# Nanobody substitutions against yeast cytoplasmic dynein heavy chain

Target, from the cytoplasmic dynein heavy chain of Saccharomyces cerevisiae: GSHMKSIQDCEPTILEAQRGVKNIKKQQLTEIRSMVNPPSGVKIVMEAVCAILGYQFSNWRDIQQFIRKDDFIHNIVHYDTTLHMKPQIRKYMEEEFLSDPNFTYETINRASKACGPLYQWVNAQINFSKCLENVDPLRQE

Starting nanobody, numbered sequentially along the chain: DVQLVESGGGLVQPGGSLRLSCAASESGFSFLYDAWYRQGPGEQRELVAVIITGGRTDYADSVKGRFTISRDNAKNMVYLLMSNLRPEDTAVYYCNRNPPLPWGQGTQVTVSS

Structure prediction before any mutation:
């Protein structure tokens, strides 16, 4: 029905973002994991990724420990937006990250090419959540 | 390493109250949010309540004013105080703090006369 088509209209962007994250080179990820003083673009995008995954870290060391886990990429790719990215959490992401002038693809991708796909994934999650809001009343009919 | 264990469910009459608990075994990480979900018979799992850092809360419209989510950071516990329960609140209730984690077994709440 039309509800399935509307959800399907939202899904391609999130699927493309997931593939981008899966394609991050292992060497690039290892490089980020070993940074002592990351560029601000690397730190902010990792803070945003961690926030979507449910973590609010105050320092790079905690972020570094988290992203070094073997399942880091897996957890990003398998994140269920429809279940977990509710409007209140999306609003938090918009207020804390999207309003920051350093939170742009250009800044983040320049800081690390591996972080470009992570930025795209963060934006895809937020946009998918917004897209789903336009569908939710129709899904309940 | 992280395990979230739901408890406190049971059989209660309409208008009654229950307090659900969610115990976590992990430490050392700062969590942005904690949430309660529920899944009724033949239904999709739905968000019931969320609490975000700073104590800000939000609720599903169907439970607003009747349910209260709270958090005890010292004990690493999350609670859902359910008041004025209705038969439509019957469901398995789940907590989640880290969306990639597998769902637990949940705790059954049954509201029946």
């Amino acid at each position: 029905g039309s509800h399935m088509k509307s959800i399907q209209d939202c899904e391609p962007t999130i699927l493309e973002a997931q593939r981008g994250v899966k394609n991050i080179k292992k060497q690039q990820l290892t490089e980020i994991r070993s940074m002592v003083n990351p560029p601000s673009g690397v730190k902010i995008v990792m803070e945003a990724v961690c926030a979507i995954l449910g973590y609010q870290f105050s320092n790079w060391r905690d972020i570094q420990q988290f992203i070094r886990k073997d399942d880091f990429i897996h957890n990003i790719v398998h994140y269920d937006t429809t279940l977990h990215m509710k409007p209140q959490i999306r609003k938090y992401m918009e207020e804390e990250f999207l309003s920051d002038p350093n939170f742009t693809y250009e800044t983040i991708n320049r800081a690390s090419k591996a972080c470009g796909p992570l930025y795209q994934w963060v934006n895809a999650q937020i946009n998918f959540s917004k897209c789903l809001e336009n569908v939710d009343p129709l899904r309940q009919e | 390493d992280v395990q979230l264990v739901e408890s406190g469910g049971g059989l209660v009459q309409p208008g009654g109250s229950l307090r659900l608990s969610c115990a976590a075994s992990e430490s050392g990480f700062s969590f942005l949010y904690d949430a309660w979900y529920r899944q009724g018979p033949g239904e999709q799992r739905e968000l019931v309540a969320v609490i975000i850092t700073g104590g800000r809360t939000d609720y599903a419209d169907s439970v607003k004013g009747r349910f209260t989510i709270s958090r005890d950071n010292a004990k690493n516990m999350v609670y859902l105080l359910m008041s004025n329960l209705r038969p439509e609140d019957t469901a398995v209730y789940y907590c989640n703090r880290n969306p990639p984690l597998p769902w637990g077994q949940g705790t059954q709440v049954t509201v029946s006369s």

All structures and changes in binding given here are predictions, not measurements.

Mutant 1. I52P replaces a CDR2 isoleucine that rests against target Q88 and I89. By the score it is inferior to the starting design, which remains the incumbent. No reliable pose emerges. Proline probably covers this patch less well and may distort the CDR2 backbone.

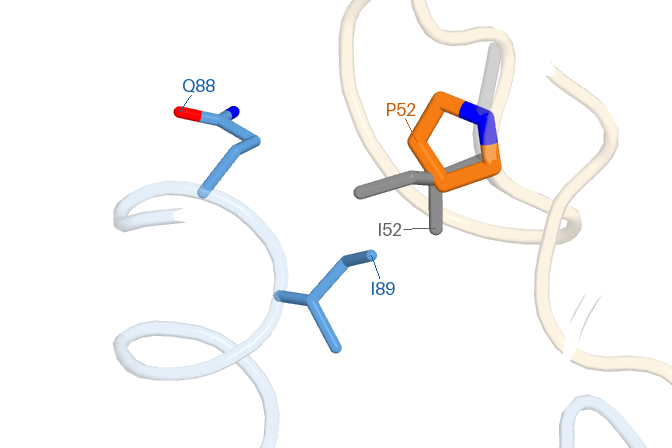
I52P overlaid on the earlier pose near target Q88 and I89, with the old side chain gray, the new one orange and target residues blue. These views use one predicted model apiece and draw its polar contacts as dashes; the text goes by what most predictions agree on, which may be fewer bonds.

Mutant 2. Y33E changes a CDR1 tyrosine that lies against target I89. The mutant is inferior by the score, and its placement on the target is uncertain. A carboxylate is likely a poor substitute for an aromatic ring beside a hydrophobic side chain.

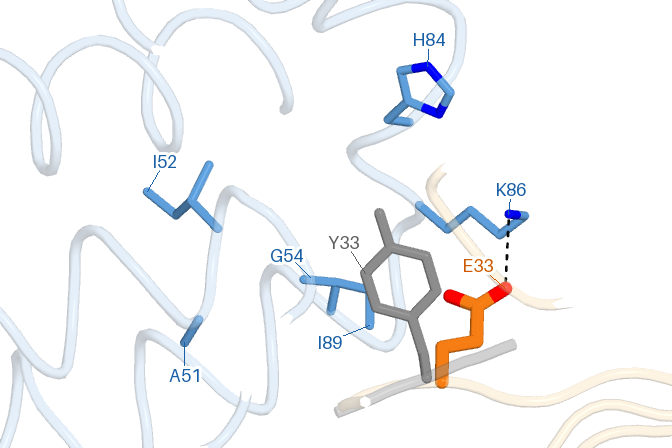
Y33E with target G54, H84, K86 and I89.

Mutant 3. F29Y/L32G/R56K/D58L alters CDR1 and CDR2. Binder F29 touches target Y55, F57, F66 and K69, while binder L32 touches target A51, G54, Y55, Q56 and Y92 and forms a backbone hydrogen bond with G54. Binder R56 makes a salt bridge with target E95, and binder D58 meets target Q88. The combination scores as inferior and has no dependable pose. Losing the leucine side chain is a plausible cause, but it is not tested alone.

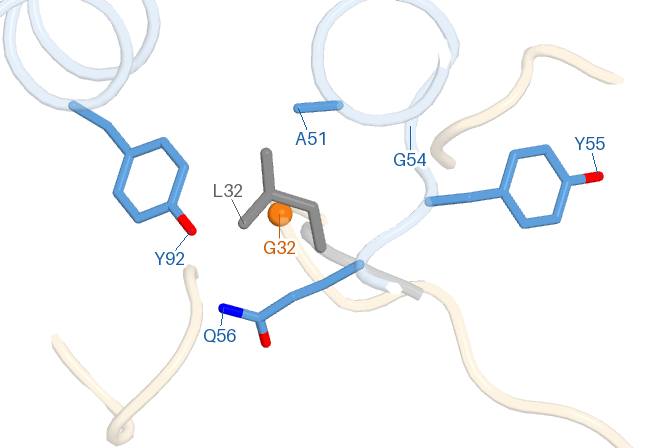
L32G overlaid on the earlier pose, with target A51, G54, Y55 and Y92.

Mutant 4. P99V replaces a CDR3 proline that contacts target Y79 and H84. It is far superior by the score and becomes the incumbent. Valine keeps both contacts, adds packing against target L53 and forms a backbone hydrogen bond with that residue. Proline has no amide hydrogen to donate, so freeing the backbone probably explains much of the gain.

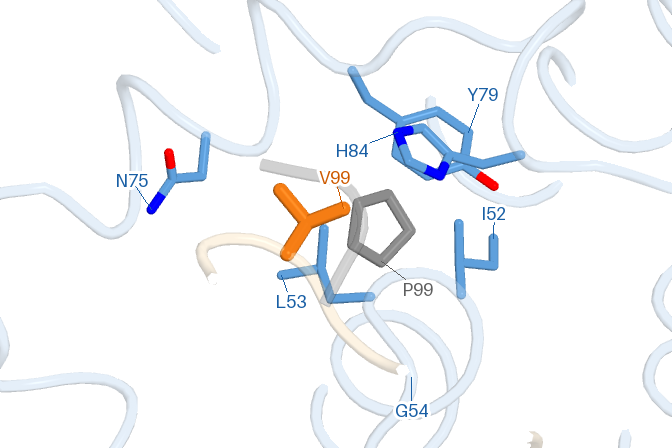
P99V with target L53, Y79 and H84.

Mutant 5. S30G removes a CDR1 side chain that touches target Q56, to which the residue is also hydrogen bonded backbone to backbone. The score is about level, and the incumbent stays. The backbone bond survives. Binder T53 and D58 gain hydrogen bonds to target Q56 and Q88 respectively, while binder F29 leaves target F57. The serine side chain appears dispensable.

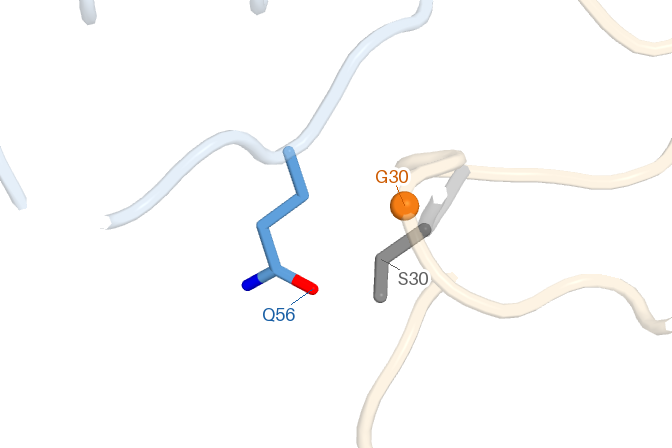
S30G with target Q56.

Mutant 6. P100Y replaces a CDR3 proline that sits against target N75. The score rates it inferior. Tyrosine reaches target Y55, F66, K69 and D71 as well as N75, so the wider contact does not account for the result. Proline's rigidity may help hold the loop in shape.

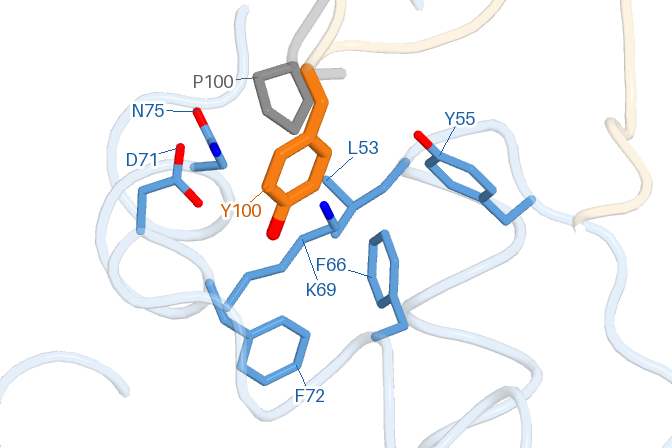
P100Y with target Y55, F66, K69, D71 and N75.

Mutant 7. L32F enlarges the CDR1 leucine, which in the incumbent contacts target A51, G54 and Y92. It roughly ties by the score and is not kept. The ring adds target Y55 and I89 and preserves the backbone bond to G54, but the pose shifts and framework Y37 loses target L83 and H84. Gains and losses seem to cancel.

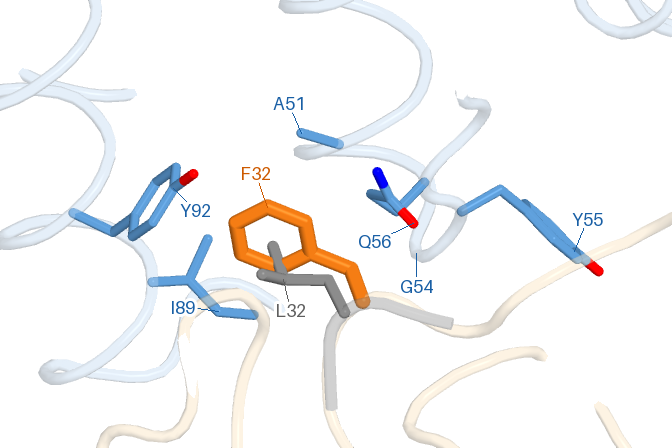
L32F with target A51, G54, Y55, I89 and Y92.

Mutant 8. Y33D puts aspartate in place of the CDR1 tyrosine, now lying against target G54 and I89. This mutant is far inferior by the score, with no trustworthy pose. Together with Y33E, it suggests that this largely nonpolar spot does not tolerate trading the ring for an acid.

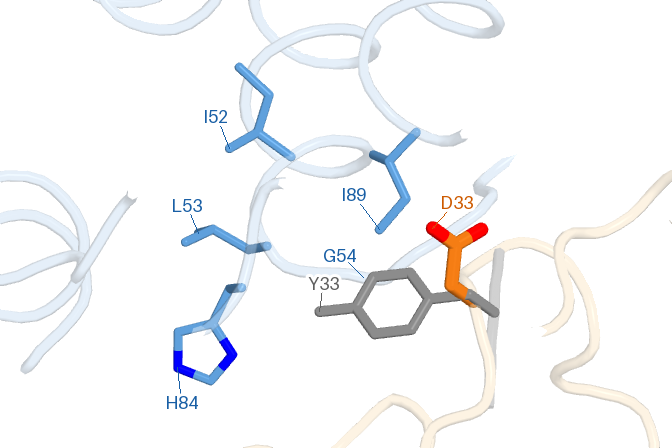
Y33D overlaid on the earlier pose, with target G54, H84 and I89.

Mutant 9. L32N/Y33E/I52Q/P100R spans all three CDRs. Binder L32 and Y33 cover target A51, G54, I89 and Y92, binder I52 meets target Q88 and I89, and binder P100 meets target N75. By the score the set is far inferior, and the complex cannot be placed with confidence. Making so much packing surface polar or charged is probably costly, though the blame cannot be divided.

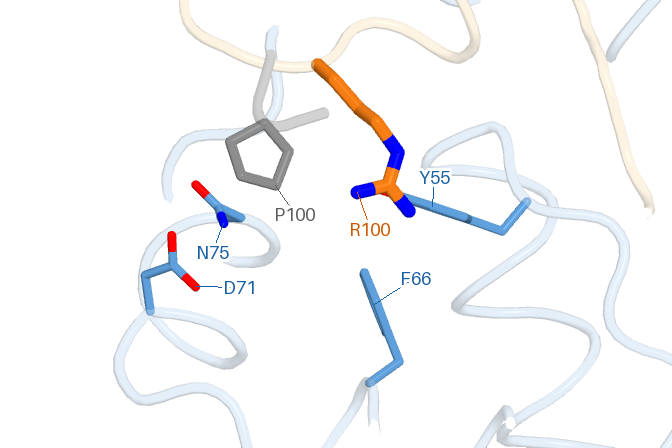
P100R overlaid on the earlier pose, with target Y55, F66, D71 and N75.

Mutant 10. N98W replaces a CDR3 asparagine that touches and hydrogen bonds to target Y55. It comes out inferior by the score. Tryptophan spreads over target L53, G54, Y55 and F66, but the hydrogen bond goes and binder V99 no longer packs against target L53. The large ring may crowd its neighbor out of position.

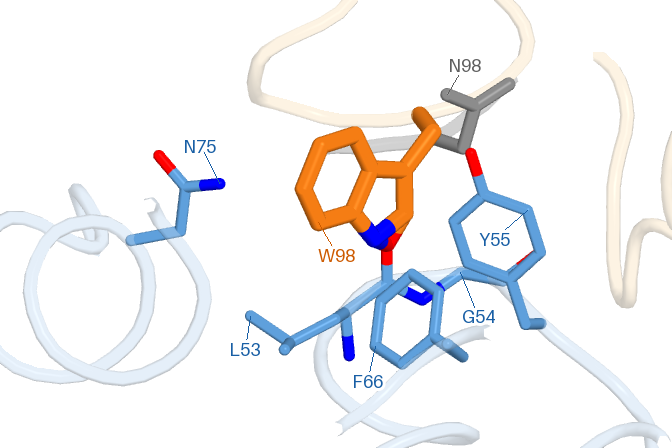
N98W with target L53, G54, Y55 and F66.

Mutant 11. N98T exchanges the same asparagine, with its bond to target Y55, for threonine. The mutant is superior by the score and takes over as incumbent. Threonine still touches Y55 without the hydrogen bond, so a compact fit may matter more here. Binder T53 gains a hydrogen bond to target Q56, but this also appears in mutants 5 and 6 and is unlikely to be the whole explanation.

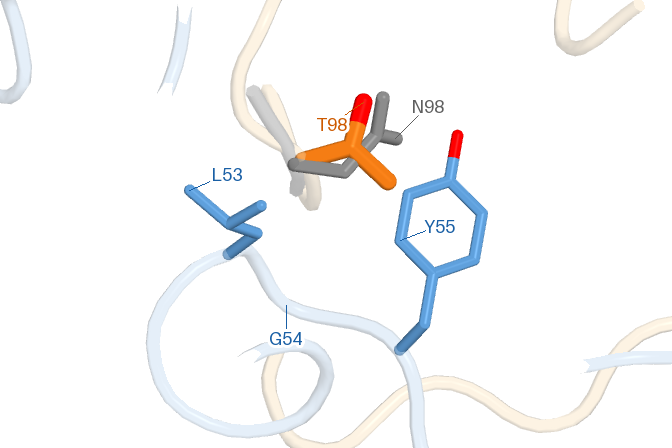
N98T with target L53, G54 and Y55.

Mutant 12. V50I lengthens a CDR2 valine that contacts target K86. Its score is inferior to the incumbent's. Isoleucine touches target I89 instead of K86, an exchange that does not clearly explain the decline.

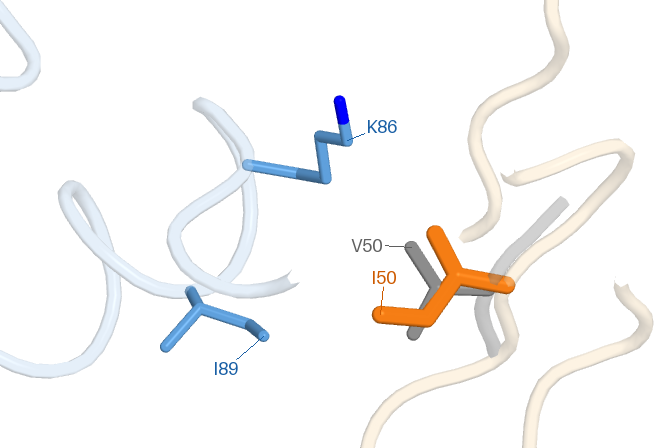
V50I with target K86 and I89.

Mutant 13. L32M swaps the CDR1 leucine against target A51, G54 and Y92 for a flexible, unbranched side chain. The result is inferior by the score. Methionine adds target Q56 and I89, but binder Y33 loses target G54, and binder R56 gives up its salt bridge with target E95 and approaches the like-charged target K91. These knock-on changes may outweigh the extra packing.

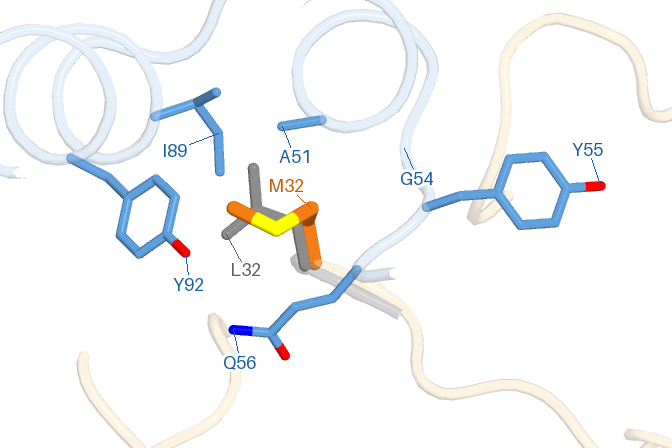
L32M with target A51, G54, Q56, I89 and Y92.

Mutant 14. S30D places a charge on the CDR1 residue that touches target Q56. The score is essentially unchanged, and the substitution is dropped. As with glycine, side-chain packing goes and the backbone hydrogen bond remains, again suggesting that the main chain does the work.

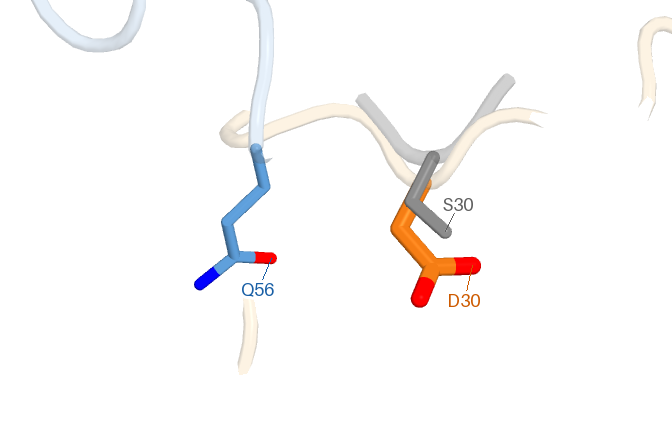
S30D with target Q56.

Mutant 15. S30G/F31Y/R56A/T57I changes CDR1 and CDR2. Binder S30 bonds to target Q56, binder F31 lies on target Y55, binder R56 pairs with target E95, and binder T57 only grazes target Q88. The combination is superior by the score, and all four substitutions enter the incumbent. G30 keeps the backbone bond, Y31 stays on target Y55, A56 meets target Q88, and I57 remains peripheral. Binder D58 gains target P87, while binder F29 loses target F57. The salt bridge seems unnecessary here, but this mutant alone credits no single substitution.

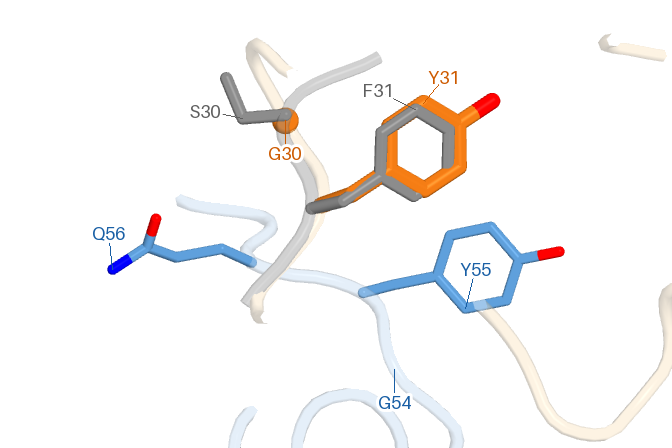
S30G and F31Y with target G54, Y55 and Q56.

Mutant 16. T53S/R97Y/T98V/P100L alters CDR2 and CDR3. Binder T53 hydrogen bonds to target Q56, binder R97 brushes target G54, binder T98 contacts target G54 and Y55, and binder P100 now contacts target Y55, F66 and N75. The score finds it far inferior. The nanobody adopts a different pose, with S53 bonded to target D136, Y97 making no stable contact, and V98 and L100 only skimming the surface around target Y79 and T82. Together the changes probably disrupt the fit of CDR3.

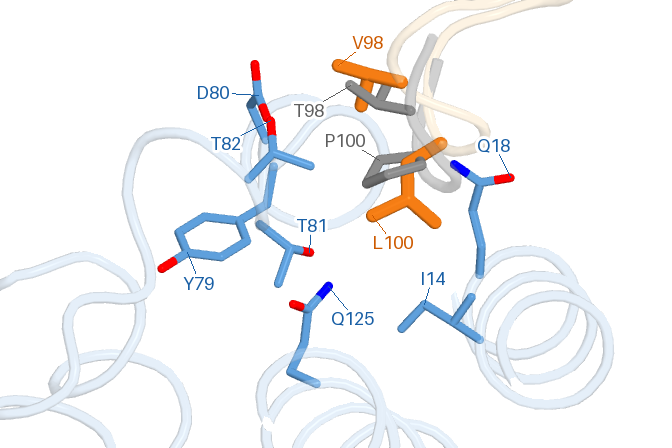
P100L and T98V, with the old binder overlaid on the new pose near target Q18, Y79, T81 and T82.

Mutant 17. G30L/Y31S/L32Y/Y33L rewrites the CDR1 stretch that bonds to the backbone of target Q56 and G54 and covers target A51, Y55, I89 and Y92. It is far inferior by the score and yields no convincing pose. Removing the rings at binder positions 31 and 33 may be responsible, but their effects are not separated from the rest.

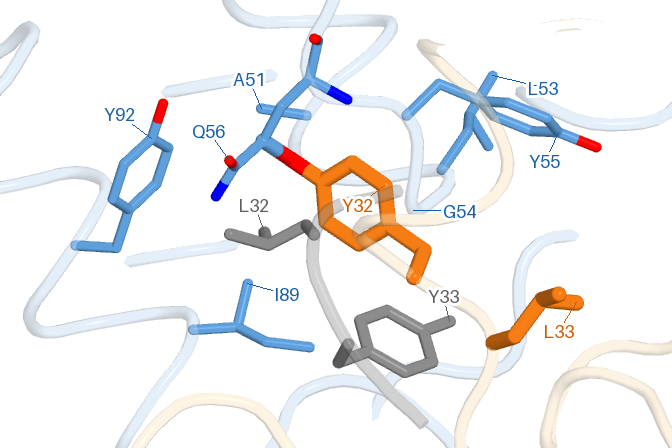
L32Y and Y33L with target A51, G54, Y55, I89 and Y92.

Mutant 18. Y31F removes the hydroxyl from the CDR1 ring lying on target Y55. By the score this reversion is inferior, so tyrosine stays. Phenylalanine still touches Y55, and binder F29 gains target Y55 and F57, but binder T98 loses target G54 and binder P100 loses target Y55 and F66. The hydroxyl may help seat CDR3 indirectly, and F31Y likely contributes to the gain in mutant 15.

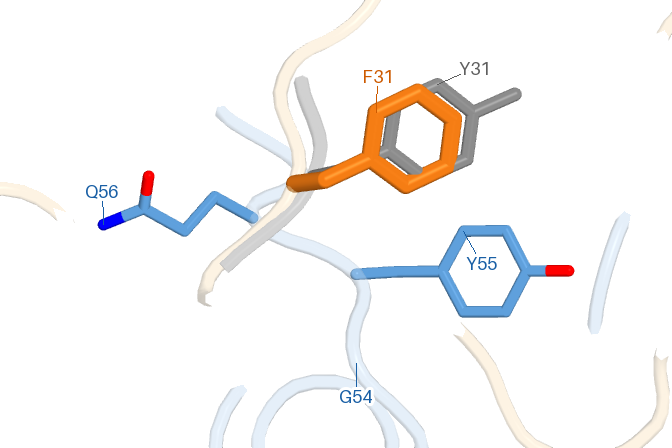
Y31F with target G54, Y55 and Q56.

The best design overall is mutant 15, which carries S30G/F31Y/R56A/T57I/N98T/P99V. It is far superior to the start by the score, and its interface is predicted with confidence.

Final nanobody: DVQLVESGGGLVQPGGSLRLSCAASESGFGYLYDAWYRQGPGEQRELVAVIITGGAIDYADSVKGRFTISRDNAKNMVYLLMSNLRPEDTAVYYCNRTVPLPWGQGTQVTVSS

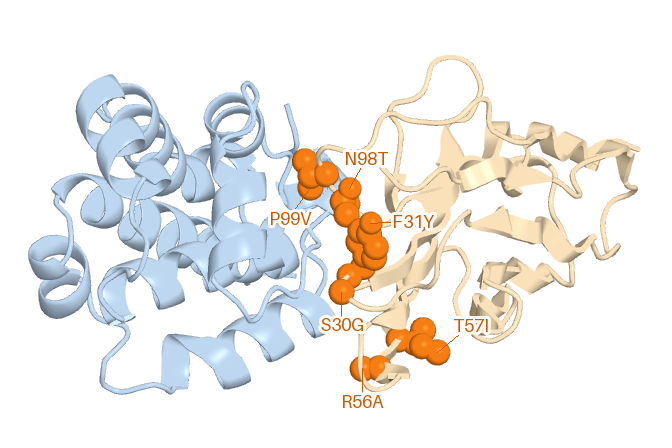
The final complex, with the target pale blue, the binder pale orange and side chains that differ from the start as orange spheres.

On this target, the predictions favor a binder that hydrogen bonds to the backbone of target L53, G54 and Q56, through binder positions 99, 32 and 30 respectively. Valine is much preferred to proline at 99, while 30 accepts serine, glycine or aspartate. Around these bonds, the favored binder side chains are tyrosine at 31 against target Y55, leucine or phenylalanine at 32 against target A51 and Y92, and tyrosine at 33 against target I89. CDR3 does best with a compact threonine at 98 and proline at 100.

Binder I52, A56 and D58 meet target Q88, and framework Y37, R45 and L47 extend the interface over target L83, H84 and K86. A salt bridge to target E95 appears optional. The predictions disfavor acids at binder position 33, proline at 52, methionine at 32, isoleucine at 50, and bulky rings at 98 or 100, even when those rings touch more of the target.